Scientist: One glutamate stands out at this site on UMP kinase from Gammaproteobacteria, sitting on a helix amid hydrophobic side chains. The binder is a nanobody, and both chains are numbered sequentially.

Target: MQTRLQRILLKLSGEALQGSEGFGIDASILDRMAQEIKELVELGIQVGVVIGGGNLFRGAGLAKAGMNRVVGDHMGMLATVMNGLAMRDALHRAYVNARLMSAIPLNGVCDTTAGQRRSACCATTA

Starting binder: DVQLVESGGGLVQAGGSLRVSCAASGRLSSISRMGWFRQAPGKEREFVAAILWIVGVTYYADSVKGRFTISRDSAKNTVYLQMNSLKPEDTAVYYCAAREGFGGLRNLAPSEYTYWGQGTQVTVSS

Structure prediction before any mutation:
């Protein structure tokens, strides 16, 4: 019998939160995701999640139309924070403690990651 | 009102590979996971593998770990079981199953699964 603590990192695309609409955040999928993560936490697994923002923002077309790349990058990072906030809320409603961190300081919204990360934000379970 | 249809079973020589598929249809919004069970003649139905539907975390029975891989194509609502290094002991009817609802730590028992397919025969000759 194995009793060691397990830690996993789930990397999900923002599109994983889409429903039949093909965009945005589907409330039913969000709640199902939270319940799946809850099951892992109840098994004693520490869960980190990195989720993209492509369901909410894709900057390539705007860049071709002249949008500043830094502006587009920031909008993409904010999209990931939006998905992270939705996920944290769904986890909290499922009675799973979760901390959301963003590379962009967002006082009063979420914590700020201390170091360099590959994505704009991540969430971890307590 | 979930329907599960298995396909891809057949006869294969020991050491060979086979992939079985399970197409799901109907009201999938309540499904938390899908999995595979198998039943050899005269034996109880036993757990083989499962996958959490949204986050994609996989579970395997010790007897198949390292040889079998469960995966999903969420666009097609289909779950696959890739079976490699097959042994005569793997001969069984393979059943696709889906669990309705969330929670609990007992994800290996057939009684935890709500919907079942008709099964597909896998025969491994020596």
């Amino acid at each position: 019998m194995q009793t060691r603590l397990q830690r996993i990192l789930l990397k999900l695309s923002g599109e994983a939160l889409q429903g039949s609409e093909g965009f945005g955040i589907d409330a039913s999928i969000l709640d199902r995701m939270a319940q799946e993560i809850k099951e892992l936490v109840e098994l004693g697994i520490q869960v980190g999640v990195v989720i993209g923002g492509g369901n909410l923002f894709r900057g390539a077309g705007l860049a071709k139309a002249g949008m500043n790349r830094v502006v587009g990058d920031h909008m993409g990072m904010l999209a990931t924070v939006m998905n992270g906030l939705a996920m944290r809320d769904a986890l909290h409603r499922a009675y799973v403690n979760a901390r959301l961190m963003s590379a962009i300081p967002l006082n009063g919204v979420c914590d700020t990651t201390a170091g360099q990360r590959r994505s704009a934000c991540c969430a971890t379970t307590a | 009102d979930v329907q599960l249809v298995e396909s891809g079973g057949g006869l294969v020589q020991a050491g060979g590979s086979l992939r079985v598929s399970c197409a799901a249809s109907g009201r999938l919004s309540s499904i938390s996971r899908m999995g595979w069970f198998r039943q050899a003649p005269g034996k109880e139905r036993e757990f083989v593998a499962a996958i959490l539907w949204i986050v994609g975390v996989t579970y395997y029975a010790d007897s198949v770990k390292g040889r079998f891989t469960i995966s999903r194509d969420s666009a097609k609502n289909t779950v696959y079981l890739q079976m490699n290094s097959l042994k005569p002991e793997d001969t069984a009817v393979y059943y696709c199953a889906a669990r309705e609802g969330f929670g609990g730590l007992r994800n290996l028992a057939p009684s935890e699964y709500t919907y079942w397919g008709q099964g597909t025969q896998v025969t491994v000759s020596s």

Colleague: That is the target's Glu36, which hydrogen-bonds with the backbone of the nanobody's CDR2 loop. CDR1 reaches target Arg32 and Glu39, while CDR3 lies against Arg32, Gln35, Glu42 and Leu43. However plausible they sound, these structures and binding effects are computed, not measured.

Scientist: Binder Ile54 in CDR2 touches target Ile29, Arg32, Met33 and Glu36; Thr114 in CDR3 has no steady contact. Will Ile54Leu/Thr114Asn let the binder engage more strongly?

Colleague: Yes, more strongly in the prediction, so this becomes the reference, our running best. Leu54 gives up target Ile29 but keeps the rest, and neighboring Val55 gains target Met33. Leucine may seat the loop better, though the two substitutions aren't separated.

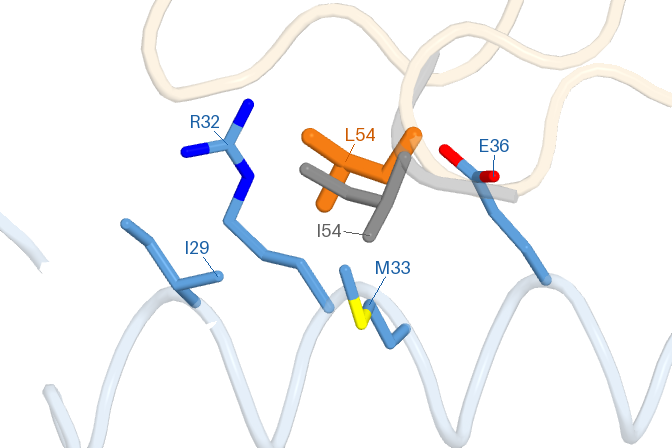
Ile54Leu beside target Ile29, Arg32, Met33 and Glu36, with the old side chain gray, the new one orange and target residues blue. Dashes in these pictures mark polar contacts in a single prediction; some don't hold up in repeat predictions, and the text doesn't count them.

Scientist: Ser29's backbone in CDR1 hydrogen-bonds to target Arg32, and Arg106 in CDR3 touches target Leu43. Is binding lost with Ser29Asn/Arg106Pro?

Colleague: No, predicted binding is preserved, and the reference stays. Asn29 keeps the bond, which needs no particular side chain, and Pro106 meets target Glu39 and Leu43.

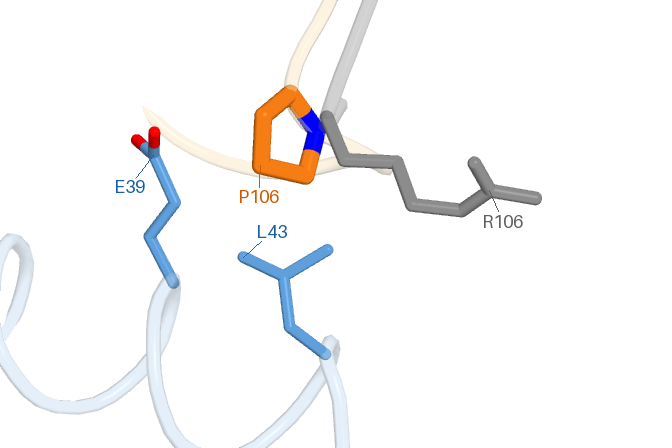
Arg106Pro near target Glu39 and Leu43.

Scientist: In CDR2, Leu52 rests on target Glu36 and Leu40, Leu54 on Arg32, Met33 and Glu36, and Val55 on Leu10, Met33 and Glu36. Is Leu52Pro/Leu54Val/Val55Thr expected to increase affinity?

Colleague: No; a large decrease is expected, with no reliable placement of the binder. Proline may distort the loop, while valine shortens one hydrophobic contact and threonine makes another polar.

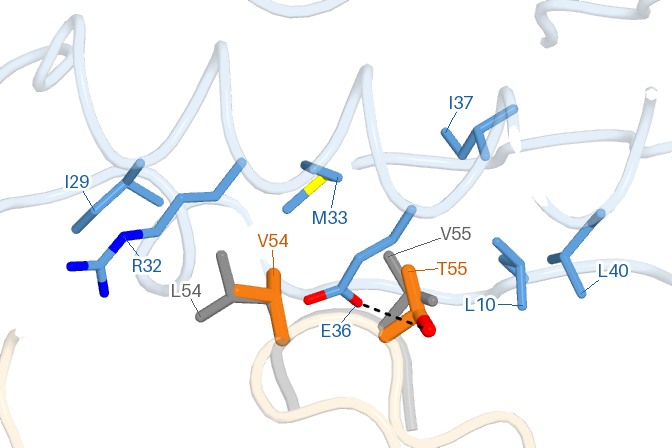
Val55Thr and Leu54Val with target Leu10, Arg32, Met33 and Glu36.

Scientist: Binder Ile31 and Ser32 graze target Arg32 and Glu36 respectively, and Val57 covers target Leu40. Will Ile31His/Ser32Met/Val57Arg strengthen engagement?

Colleague: No, modelled binding is far weaker, and the pose is uncertain. Arginine's charge may suit that hydrophobic patch poorly, but the CDR1 substitutions could also contribute.

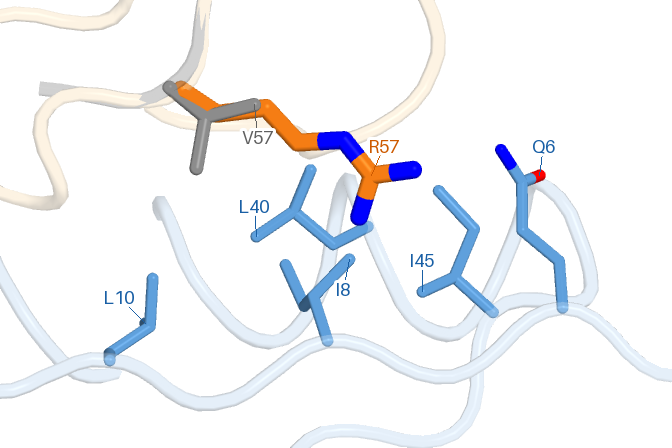
Val57Arg overlaid on the earlier pose, near target Ile8, Leu10, Leu40 and Ile45.

Scientist: Is binding lost with Ile31Asn/Ser32Thr/Leu54Asp, changing those two light contacts and the leucine against target Met33 and Glu36?

Colleague: Yes, predicted binding declines steeply, leaving no trustworthy pose. Aspartate would put a negative charge beside target Glu36 and remove hydrophobic surface, a plausible cause.

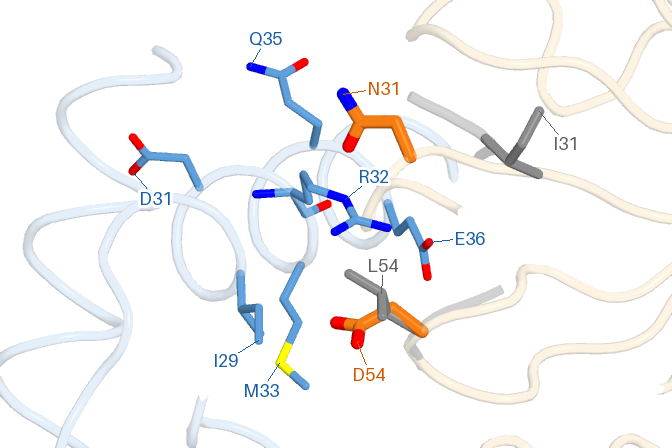
Leu54Asp and Ile31Asn overlaid on the earlier pose, near target Arg32, Met33 and Glu36.

Scientist: Binder Arg33 has no steady contact in the reference, while Leu52 and Leu54 flank target Glu36. Is Arg33Trp/Leu52Tyr/Leu54Lys expected to raise affinity?

Colleague: No; a large drop is expected, without a dependable pose. Lysine might seem a partner for the glutamate, but it would also face target Met33, and the two new rings may crowd the loops.

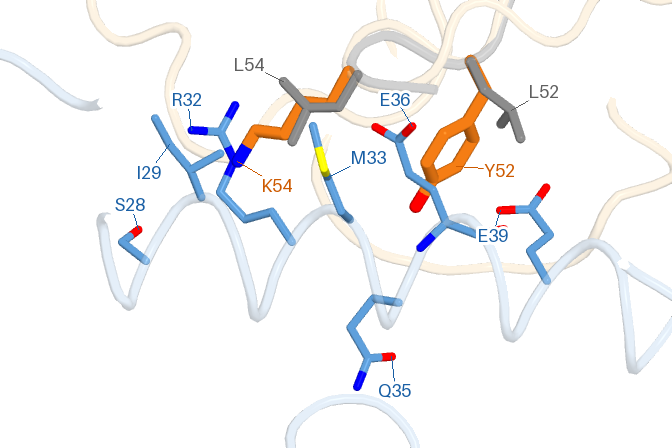
Leu54Lys and Leu52Tyr overlaid on the earlier pose, near target Arg32, Met33, Glu36 and Glu39.

Scientist: Binder Ser32 brushes target Glu36, Tyr59 lies on target Leu43, and Gly104 has no steady partner. Will Ser32Asn/Tyr59Lys/Gly104Tyr tighten binding?

Colleague: No, it is predicted to loosen. Lys59 and Tyr104 make no lasting contact, and binder Phe102 loses target Glu36. Removing the ring from Leu43 may be part of the cost.

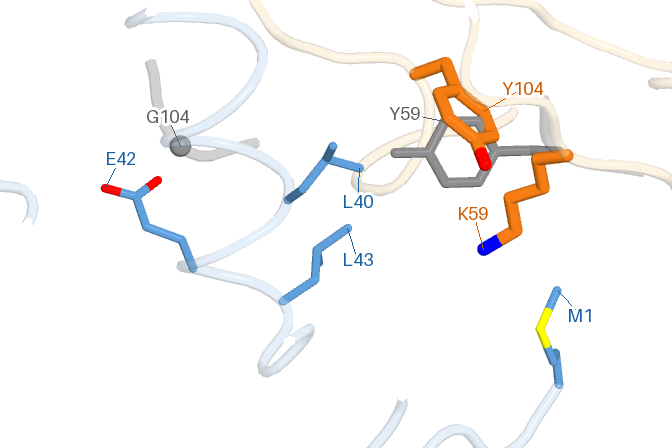
Tyr59Lys and Gly104Tyr near target Leu40, Glu42 and Leu43.

Scientist: Is binding lost with Ser29Lys/Leu52Ile/Leu54Met, at the backbone bond to target Arg32 and the two leucines around target Glu36?

Colleague: Yes, computed binding declines sharply. All three keep their partners, so the contacts don't explain it. Side-chain shape may matter, or lysine's charge near target Arg32.

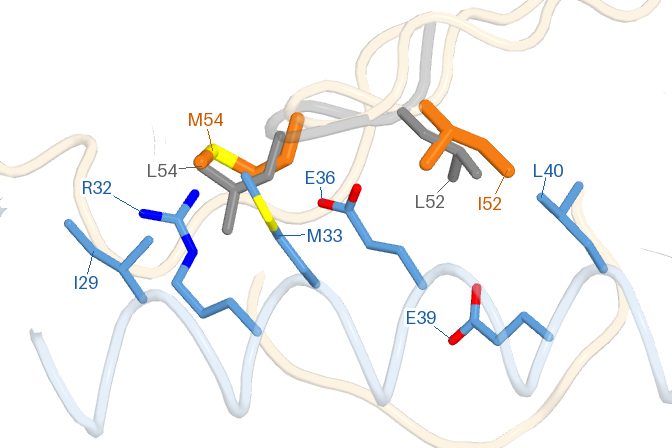
Leu54Met and Leu52Ile with target Arg32, Met33, Glu36 and Leu40.

Scientist: Leu54 and Val55 both touch target Met33 and bond to Glu36 through their backbones. Is Leu54Asn/Val55Tyr expected to increase affinity?

Colleague: No; a large decrease is expected, and no convincing pose emerges. Asparagine is polar, and tyrosine is probably too bulky for valine's space beside target Leu10.

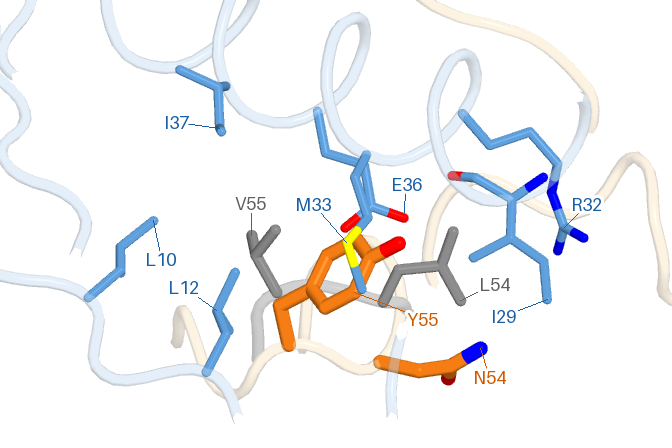
Val55Tyr and Leu54Asn overlaid on the earlier pose, near target Leu10, Met33 and Glu36.

Scientist: Leu52 contacts target Glu36 and Leu40, Leu105 skims target Glu39, and Arg106 meets target Leu43. Will Leu52Pro/Leu105Tyr/Arg106Ser give stronger engagement?

Colleague: No, far weaker in the model, with the placement unresolved. Both variants carrying Pro52 fare this way, which suggests proline disturbs CDR2, though it never appears alone.

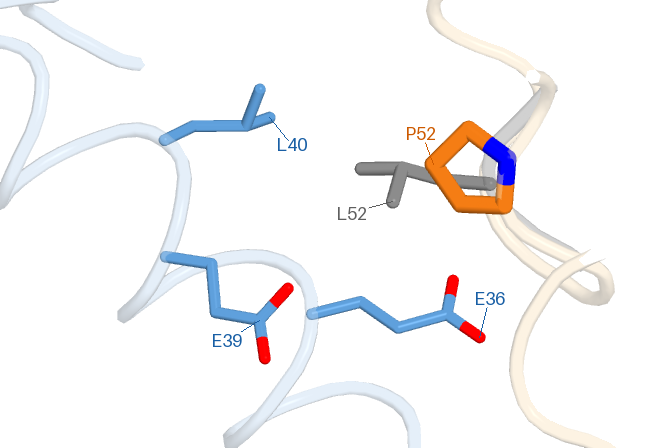
Leu52Pro near target Glu36, Glu39 and Leu40.

Scientist: Is binding lost with Leu54Ile/Gly104Leu, restoring isoleucine against target Met33 and enlarging a glycine with no steady contact?

Colleague: Yes, predicted binding falls greatly. Leu104 reaches target Glu42, but Val55 loses target Met33, reversing its earlier gain. That supports leucine at 54, although losing glycine may also strain CDR3.

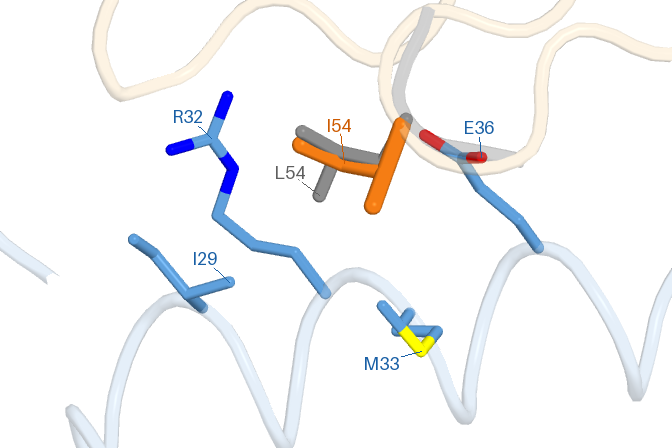
Leu54Ile with target Ile29, Arg32, Met33 and Glu36.

Scientist: Leu52 sits on target Glu36 and Leu40, Leu105 hardly reaches target Glu39, and Asn107 has no steady partner. Is Leu52Phe/Leu105Tyr/Asn107Thr expected to increase affinity?

Colleague: Yes, an increase is expected, making this the reference. Phe52 extends to target Leu43, which Thr107 also touches in place of Arg106; Tyr105 makes no steady contact. Binder Val57 gains target Ile8, Tyr59 gains Ile45, and Arg99 forms a salt bridge with Glu39. Broader hydrophobic coverage may explain the improvement.

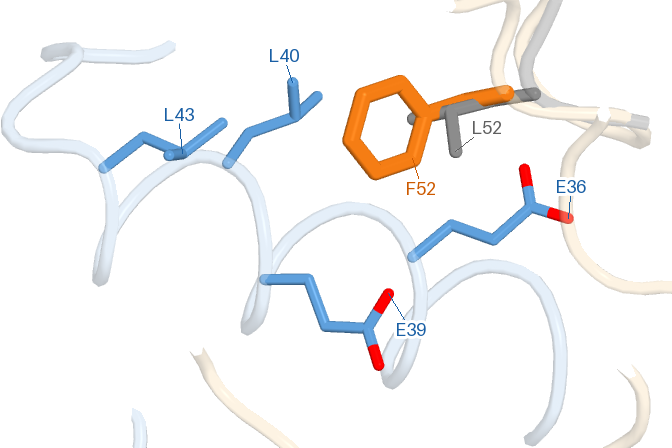
Leu52Phe with target Glu36, Glu39, Leu40 and Leu43.

Scientist: Tyr59 now covers target Leu43 and Ile45, Phe102 spans target Arg32, Gln35 and Glu36, and Leu108 has no regular contact. Will Tyr59Asn/Phe102Val/Leu108Met strengthen binding?

Colleague: No, it is predicted to be much weaker. Asn59 loses both partners, and Val102 keeps only target Gln35. Giving up two aromatic surfaces is the likely cost.

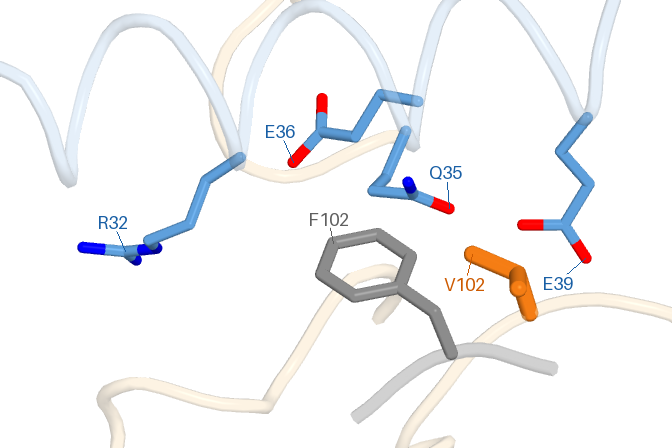
Phe102Val with target Arg32, Gln35, Glu36 and Glu39.

Scientist: Is binding lost with Ile31Val/Phe102Leu/Leu108Tyr, changing the light touch on target Arg32, that ring on the helix, and the unengaged leucine?

Colleague: Yes, modelled binding declines. Leu102 only grazes target Gln35 and Glu39. Tyr108 gains target Leu43, but Thr107 loses it and Tyr59 loses target Ile45. A flat ring at 102 seems to cover the helix better than an aliphatic side chain.

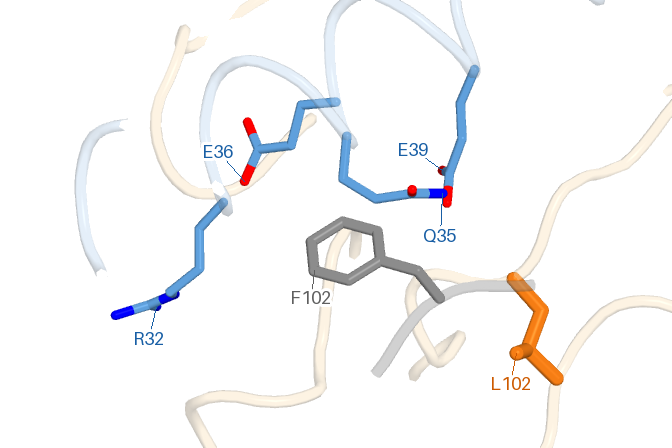
Phe102Leu with target Arg32, Gln35, Glu36 and Glu39.

Scientist: Phe52 lies across target Glu36, Leu40 and Leu43, and Leu54 against Arg32, Met33 and Glu36. Is Phe52His/Leu54His expected to raise affinity?

Colleague: No; a large decrease is expected. His52 hydrogen-bonds to target Glu39 and His54 adds a bond to Glu36, yet His52 leaves both leucines, and contacts with target Ile8 and Ile45 vanish. The polar bonds apparently cannot repay the lost hydrophobic packing.

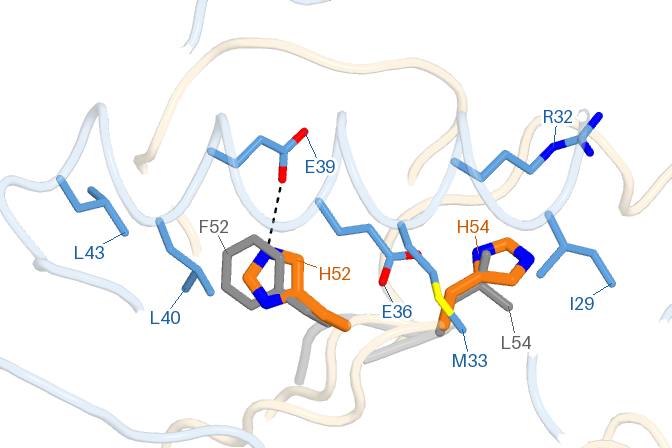
Leu54His and Phe52His with target Glu36, Glu39, Leu40 and Leu43.

Scientist: Ile31 brushes target Arg32, and Val55 nestles against target Leu10, Met33 and Glu36. Will Ile31Asp/Val55His make engagement stronger?

Colleague: No, far weaker by prediction, with no credible pose. Like threonine and tyrosine, histidine brings polarity to a largely hydrophobic spot at 55, though Asp31 may share the blame.

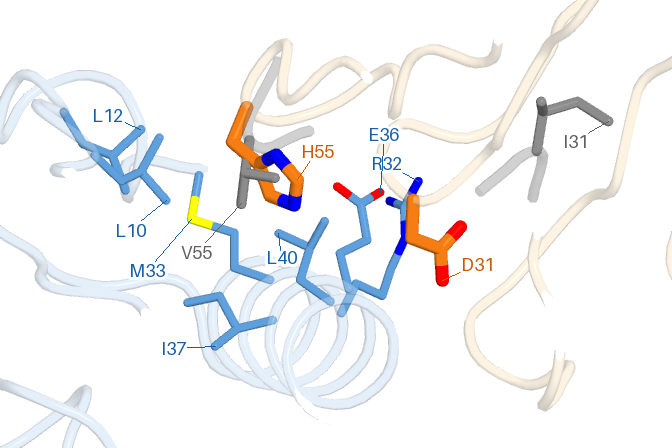
Val55His and Ile31Asp overlaid on the earlier pose, near target Leu10, Arg32, Met33 and Glu36.

Scientist: Trp53's backbone bonds to target Glu36, and Tyr59 rests on target Leu43 and Ile45. Is binding lost with Trp53Tyr/Tyr59His?

Colleague: Yes, predicted binding declines. Tyr53 loses the bond, His59 has no steady contact, and Thr107 leaves target Leu43. Either substitution could loosen CDR2.

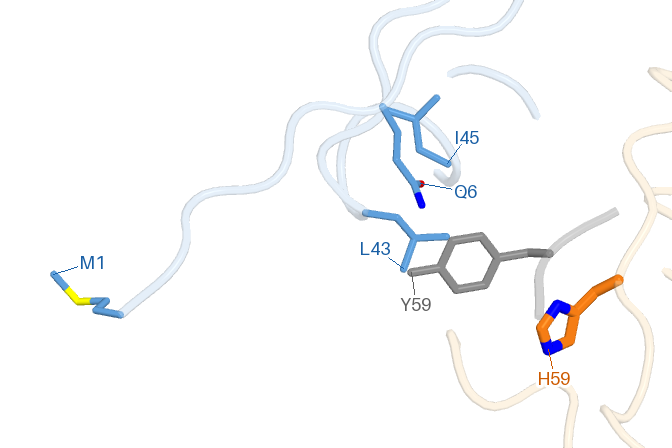
Tyr59His near target Leu43 and Ile45.

Scientist: Arg99 in CDR3 pairs with target Glu39, while Arg106 and Leu108 have no steady contacts. Is Arg99Lys/Arg106Met/Leu108Thr expected to increase affinity?

Colleague: Yes, an increase is expected, and this becomes the reference. Lys99 drops the salt bridge, but the backbones of Gly103 and Tyr105 bond to target Glu39, and Met106 settles on target Leu43. Val57 loses target Ile8, and Tyr59 loses both partners. A closer CDR3 fit may outweigh those losses.

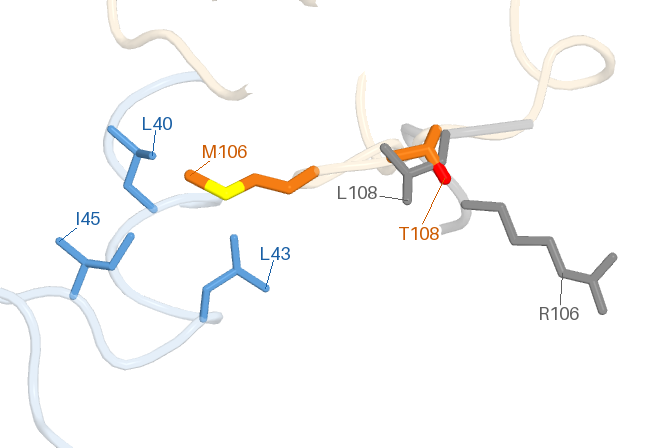
Arg106Met and Leu108Thr near target Leu40, Leu43 and Ile45, with the two binders superimposed.

Scientist: Which design is best overall?

Colleague: That one, carrying Leu52Phe/Ile54Leu/Arg99Lys/Leu105Tyr/Arg106Met/Asn107Thr/Leu108Thr/Thr114Asn. It is predicted to bind far better than the start, with a confidently modelled interface.

Final binder: DVQLVESGGGLVQAGGSLRVSCAASGRLSSISRMGWFRQAPGKEREFVAAIFWLVGVTYYADSVKGRFTISRDSAKNTVYLQMNSLKPEDTAVYYCAAKEGFGGYMTTAPSEYNYWGQGTQVTVSS

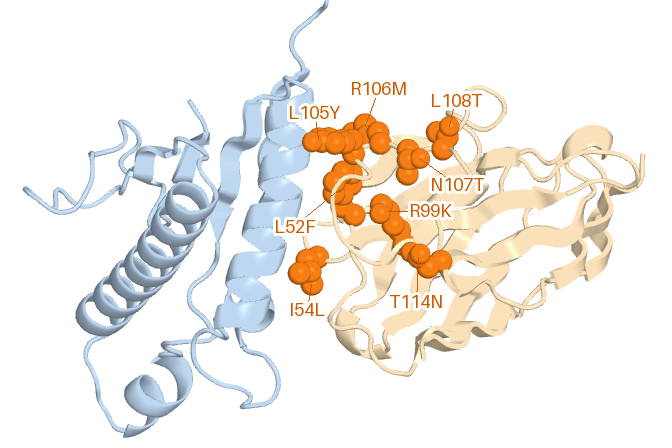
The whole final complex, with the target pale blue, the binder pale orange and the side chains that differ from the start as orange spheres.

Scientist: So what does this target want?

Colleague: The predictions favor hydrophobic side chains around its glutamates, with much of the hydrogen bonding left to backbone. In CDR2, that means phenylalanine at 52 and valine at 57 on target Leu40, leucine at 54 on Met33, and a small valine at 55 against Leu10 and Ile37, with the backbone at 54 and 55 holding Glu36.

In CDR3, they favor a ring at 102 across target Arg32 and Gln35, tyrosine at 105 bonding to Glu39 and Glu42, and methionine at 106 on Leu43. CDR1 adds backbone bonds to target Arg32 and a salt bridge from binder Arg33 to Glu39.

They disfavor proline at 52, polar or charged side chains at 54, 55 and 57, and replacing Phe102, Tyr59 or Gly104. Since every variant combines substitutions, these single-position preferences remain inferences.